Researcher: The target is the phage XkdN-like protein from Desulfosporosinus.

Target sequence: MLPVIYKLDQDRTLKLGFRGIARLEKVFGANVDKWNLKELSFEQIAEILAEALRREIPDITADKVMDLVDDYSDINTAIKKTFECINETFGKNEETAVEKSQTTPPEVVN

Starting minibinder: QSESSGESFEERRRKLRAYFKEALEYTLKKLEKTKRRLKRSKDPASRRILENEISALETWAEAFRKSIVALA

In silico complex, binder last:
């Protein structure tokens, strides 16, 4: 249920949702589980982030996203935010947060 | 039995989680291979490229680990 915040020129709320996923699946020509997630190109990352930013920046494009990342961020952070958006869309938190107030995943290897 | 053309949300999540697990395994193998190449490389420009690739692969692996947990 946590919003995905990406600090760019200002703090931006990213929201992908299933409608955003459906649009991206048409753009990529493949379902999300076939996007070759282990080898996404920078343009594909920018396309995903552009879709996630459209609520705040209606005329956003992938090229503008790359400019924002270059100016205010870095590619590693952009990768992290991309997957945070996908996780927010498909994760259980969006469906029924009410019944589980505290289910912390046990480990992330640092 | 007939298969529906639409997938339920849980079916999509399960398939995506399995794909993240495969992506993580691939990325970790590539990370090990790249680290071995770095140990053998003497050319400074090649070493810098390999170090940048290792940093990127570590970022990808961490993202996949988080996705696997989030989609549990």
């Amino acid at each position: 249920m946590l919003p995905v915040i990406y600090k760019l020129d200002q703090d931006r709320t990213l929201k992908l949702g299933f409608r955003g996923i459906a649009r991206l699946e048409k753009v990529f020509g493949a379902n999300v589980d076939k996007w070759n997630l282990k080898e996404l190109s920078f343009e594909q990352i920018a396309e995903i982030l552009a879709e996630a930013l459209r609520r705040e920046i209606p005329d956003i494009t992938a090229d503008k996203v790359m400019d924002l990342v270059d100016d205010y961020s870095d590619i590693n952070t952009a990768i992290k935010k991309t997957f945070e958006c996908i996780n927010e869309t498909f994760g259980k938190n969006e469906e029924t947060a009410v019944e589980k107030s505290q289910t912390t995943p046990p480990e992330v290897v640092n | 039995q007939s298969e529906s053309s639409g997938e339920s949300f849980e079916e999509r999540r399960r398939k995506l989680r399995a794909y993240f697990k495969e992506a993580l395994e691939y990325t970790l193998k590539k990370l090990e291979k790249t680290k071995r190449r770095l140990k053998r490389s003497k050319d400074p420009a090649s070493r810098r490229i390999l170090e940048n690739e290792i940093s990127a692969l570590e970022t990808w692996a961490e993202a996949f680990r988080k996705s696997i947990v989030a989609l549990a």

Modeller: Every structure here, and every gain, loss or lack of change, is computed rather than measured.

Researcher: What does L16N/Y19H/T59Q/S67M do to the binder? L16 and Y19 cover target V32, D33, L37 and F90, T59 meets target N76, I79 and K80, and S67 hydrogen-bonds to target N87.

Modeller: It ranks far worse than the starting design, our reference, and has no reliable pose. Putting polar asparagine against hydrophobic V32 and F90 may contribute.

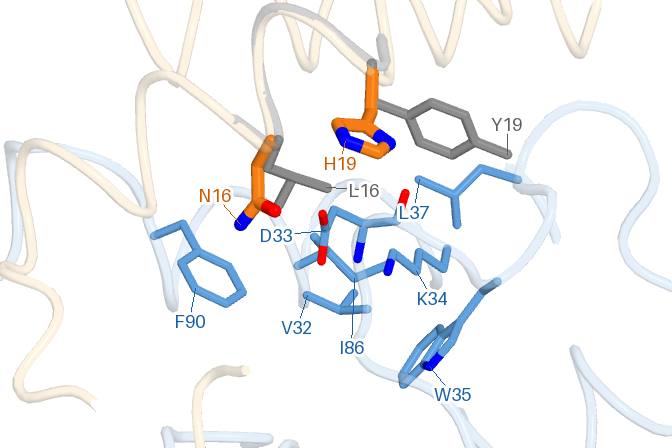
L16N and Y19H overlaid on the earlier pose, with old side chains gray, new ones orange and target residues, including V32, L37 and F90, blue. Throughout, dashed lines are the polar contacts of just the one model drawn; only those that persist from model to model count as bonds in the text.

Researcher: And T59N alone, against target N76, I79 and K80?

Modeller: Computed binding goes down, and the binder's placement becomes uncertain. Threonine's methyl group probably suits I79 better than an amide does.

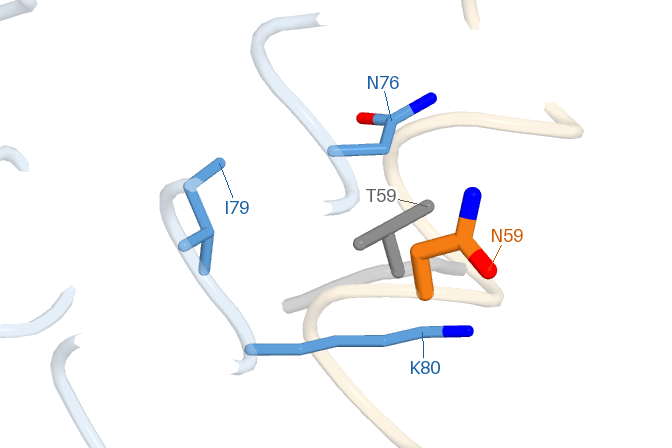
T59N beside target N76, I79 and K80.

Researcher: Binder A23 only grazes target K38. What about A23Q?

Modeller: It scores below the reference, without a dependable pose. There may be little room for a longer side chain.

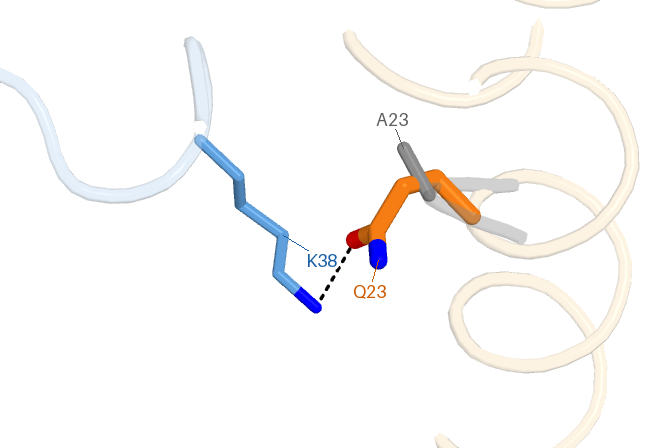
A23Q beside target K38.

Researcher: How about R13D/T59H/S67Q? R13 lies against the like-charged target K92, while T59 and S67 meet the target helix carrying I79 and N87.

Modeller: This variant is far less likely to bind, by the model, and its position is unresolved. Aspartate could complement K92, but larger residues at 59 and 67 may crowd that helix.

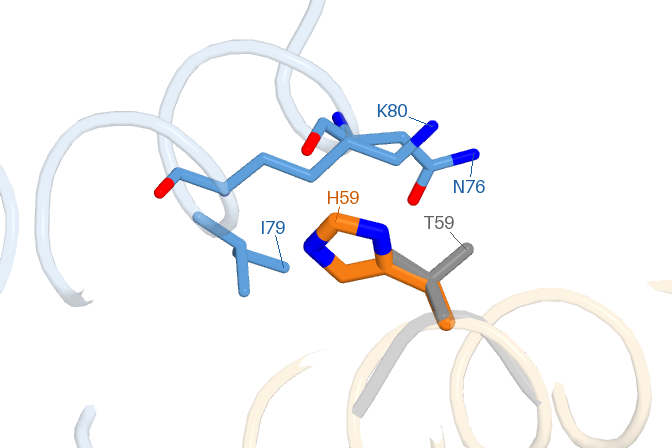
T59H overlaid on the earlier pose, near target N76, I79 and K80.

Researcher: And F64V/A70M/A72Y? F64 rests on target L37, K38 and F83, A70 touches target N87, and A72 brushes target K92.

Modeller: Computed binding drops sharply, and no clear pose emerges. Losing the ring that spans L37 and F83 is one plausible cause.

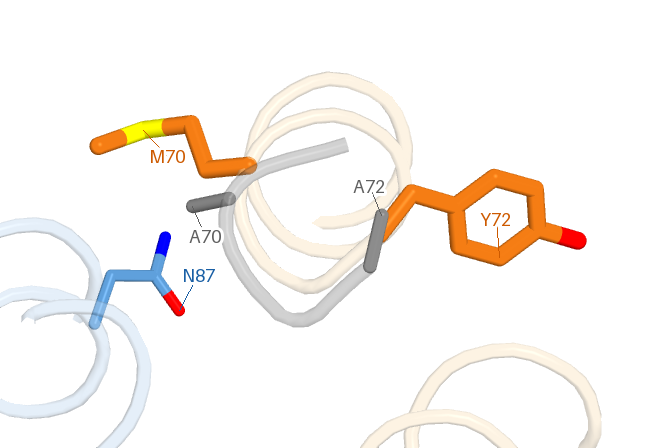
A70M and A72Y with target N87.

Researcher: What about R12Y/L16K/Y19L? R12 forms a salt bridge with target E25, L16 contacts target V32 and F90, and Y19 hydrogen-bonds to target L37's backbone.

Modeller: It ranks far worse and cannot be placed confidently. Removing the salt bridge and putting a charge into a hydrophobic patch could both hurt.

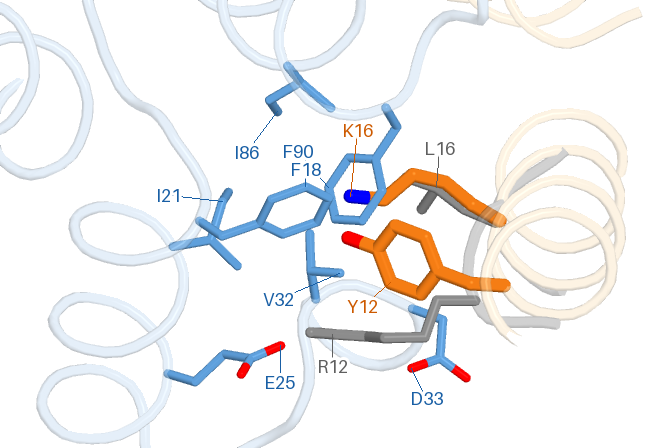
L16K and R12Y overlaid on the earlier pose, near target E25, V32 and F90.

Researcher: Binder A63 sits on target F83. What does A63V do?

Modeller: It scores about level, so the reference stays. Valine also reaches target K80, suggesting there is room for it.

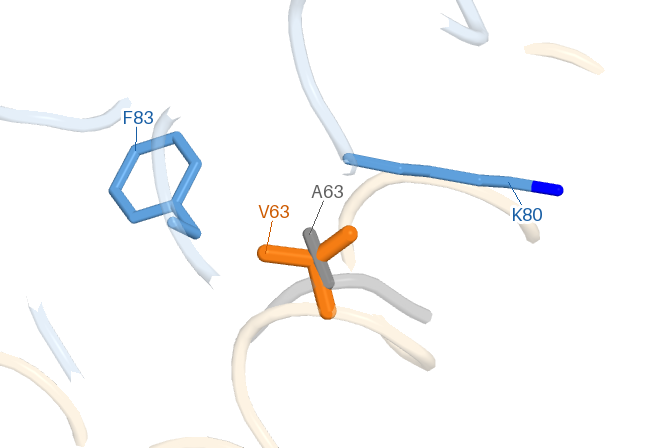
A63V beside target K80 and F83.

Researcher: And F9R, where the ring lies against target F18 and F90?

Modeller: That is predicted to weaken binding. Arginine keeps F18 but loses F90, and this aromatic pair probably prefers a nonpolar partner.

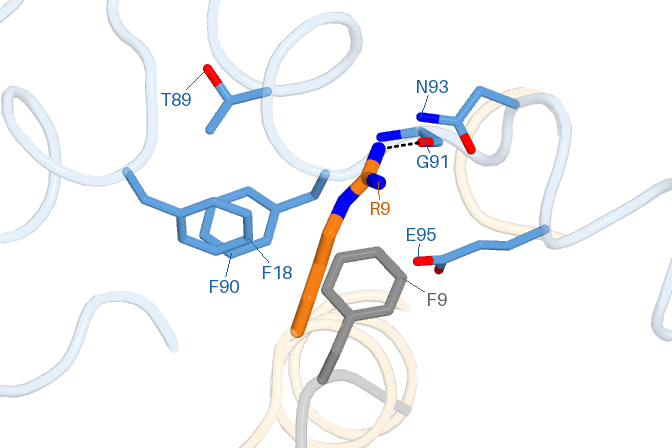
F9R near target F18 and F90.

Researcher: What about R65S? R65 makes no lasting contact with the target.

Modeller: Computed binding is essentially unchanged, and the mutation is not kept. Serine makes no lasting contact either, which likely explains it.

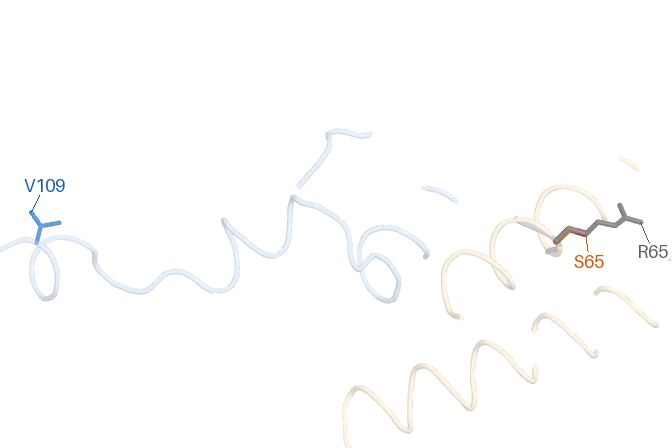
R65S with target V109.

Researcher: How does S2N/E3S/W60F fare? S2 and E3 are loop residues without steady partners, while W60 lies against target L40, I45, I79 and F83.

Modeller: It ranks far better and becomes the reference. F60 keeps those partners and adds target S41. The pose shifts, bringing binder L16 onto target L24 and F28, and binder F20 onto F28. The smaller ring may fit this hydrophobic site better, though no variant isolates it.

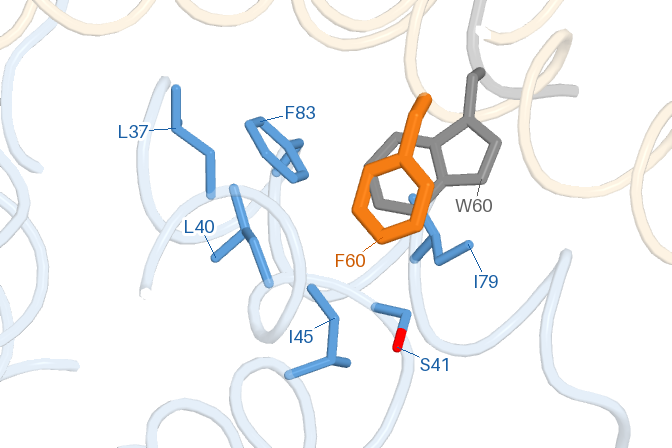
W60F among target L40, S41, I45, I79 and F83.

Researcher: What does A23Q do in this reference, where A23 just brushes target L37?

Modeller: It scores far below. Glutamine hydrogen-bonds to target K38, but the binder shifts. Both results with this mutation suggest the position needs a small residue.

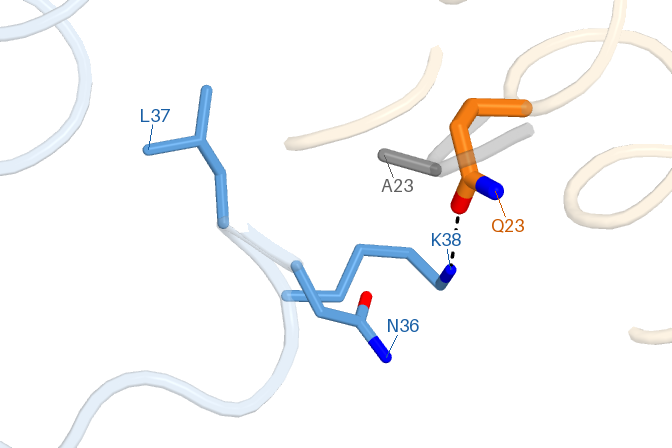
A23Q near target N36, L37 and K38.

Researcher: And A56I? A56 scarcely reaches target N76 and I79.

Modeller: This variant is more likely to bind, by the model, and is the new reference. Isoleucine reaches target I75, plausibly adding hydrophobic packing that alanine is too short to make. The pose moves again and binder L16 leaves target L24 and F28, so those contacts seem dispensable.

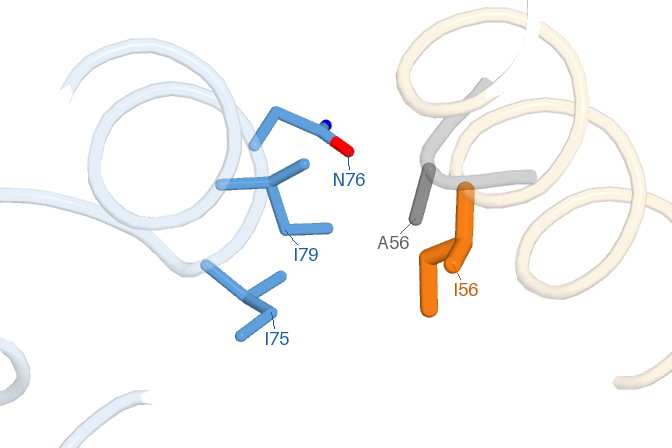
A56I beside target I75, N76 and I79.

Researcher: What about Q1K/Y19N/L71H? Q1 grazes target N31, Y19 contacts target N36 and L37, and L71 rests on target N87 and F90.

Modeller: It ranks about the same and is not carried forward. N19 hydrogen-bonds to the target backbone at D33 and W35, while H71 keeps leucine's partners and adds target G91. These contacts may compensate for losing the tyrosine ring.

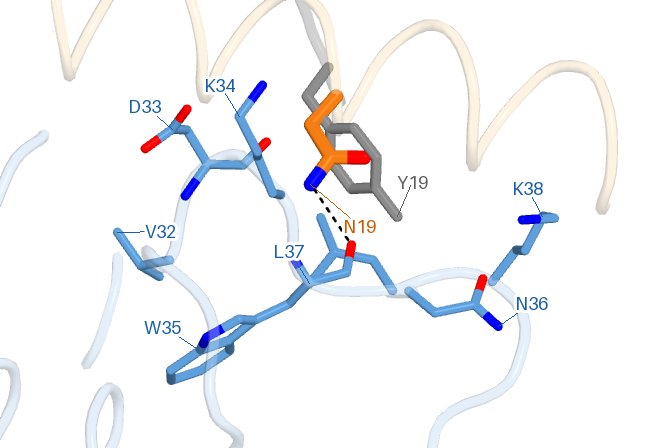
Y19N near target D33, W35 and L37.

Researcher: And K30Y/T59N/F64V/K66T? The lysines lightly touch target E39 and N87. T59 hydrogen-bonds to target N76 and contacts I79 and K80, and F64 spans target L37, K38 and F83.

Modeller: It is predicted to weaken binding greatly. In a shifted pose, N59 still bonds to N76 but loses I79, and V64 retains only F83. Lost hydrophobic packing is a likely cause, though each mutation's share is unknown.

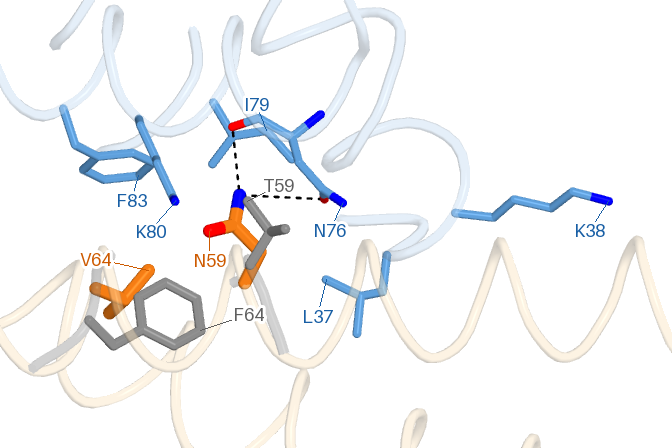
T59N and F64V with target L37, N76, I79 and F83.

Researcher: How about N2E/S55A/F64L/V69A? S55 hydrogen-bonds to target N76, F64 has the same partners as before, and N2 and V69 lack steady ones.

Modeller: Computed binding goes down. The pose shifts, A55 cannot make that hydrogen bond, and L64 reaches only target F83. Like valine, leucine may be too small to replace the ring.

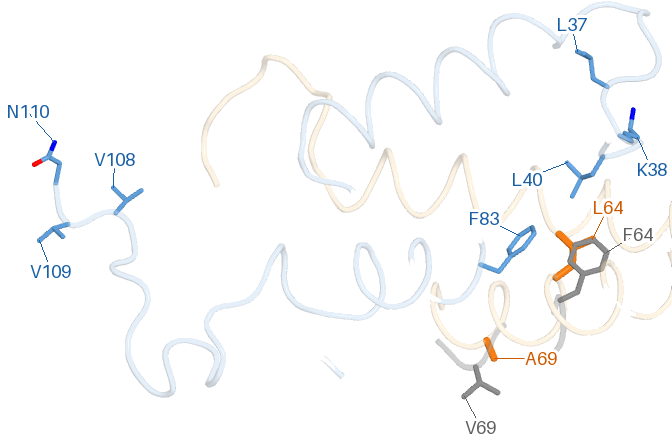
F64L and V69A with target L37, K38, F83 and V109.

Researcher: And Q1N/S4N/Y19S/A63V? Q1 skims target N31, S4 has no steady partner, Y19 lies on target N36 and L37, and A63 touches target F83.

Modeller: It scores above the reference and replaces it. S19 hydrogen-bonds to target D33's backbone, binder K15 settles against D33, and V63 covers target I79, K80 and F83, although F60 loses target L40. Serine may let the first helix sit closer while valine fills space. A63V alone makes little difference in the starting design, so the gain may depend on the other mutations or the altered pose.

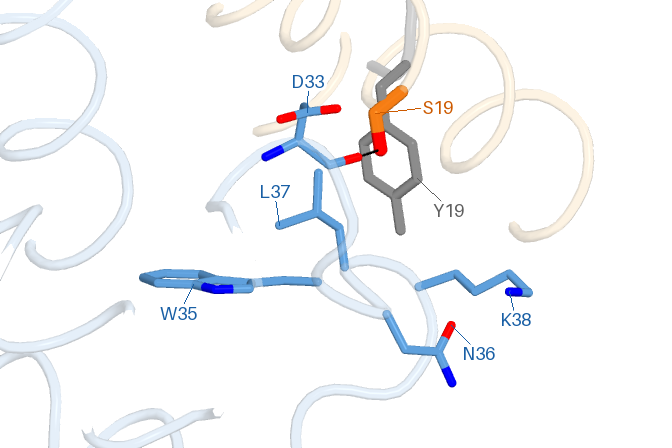
Y19S near target D33, N36 and L37.

Researcher: Which design is best overall?

Modeller: That one, carrying Q1N/S2N/E3S/S4N/Y19S/A56I/W60F/A63V. It ranks far better than the start, and its interface is predicted with confidence.

Final sequence: NNSNSGESFEERRRKLRASFKEALEYTLKKLEKTKRRLKRSKDPASRRILENEISILETFAEVFRKSIVALA

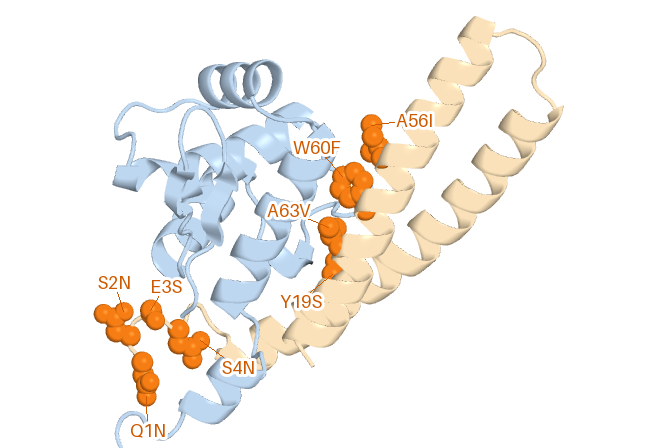
The final complex, with the target pale blue, the binder pale orange and side chains that differ from the start as orange spheres.

Researcher: What does this target want from a binder?

Modeller: The predictions favor two helices presenting a hydrophobic face with polar edges. On the binder's second helix, I56, F60, V63 and F64 cover target I75, I79, F83 and L37. That suggests branched aliphatic residues at 56 and 63, and phenylalanines at 60 and 64. Small hydroxyl residues supply the hydrogen bonds, S55 and T59 to target N76 and S67 to target N87.

On the first helix, nonpolar F9, L16 and F20 cover target F18, V32, L37, F83 and F90. Binder R12 pairs with target E25, and Y26 hydrogen-bonds to target E39. Position 19 accepts a small polar residue that bonds to the target backbone.

The predictions argue against arginine at 9, glutamine at 23 and asparagine at 59. Less directly, because those mutations come in groups, they also disfavor polar or charged residues at 16 and smaller side chains at 64.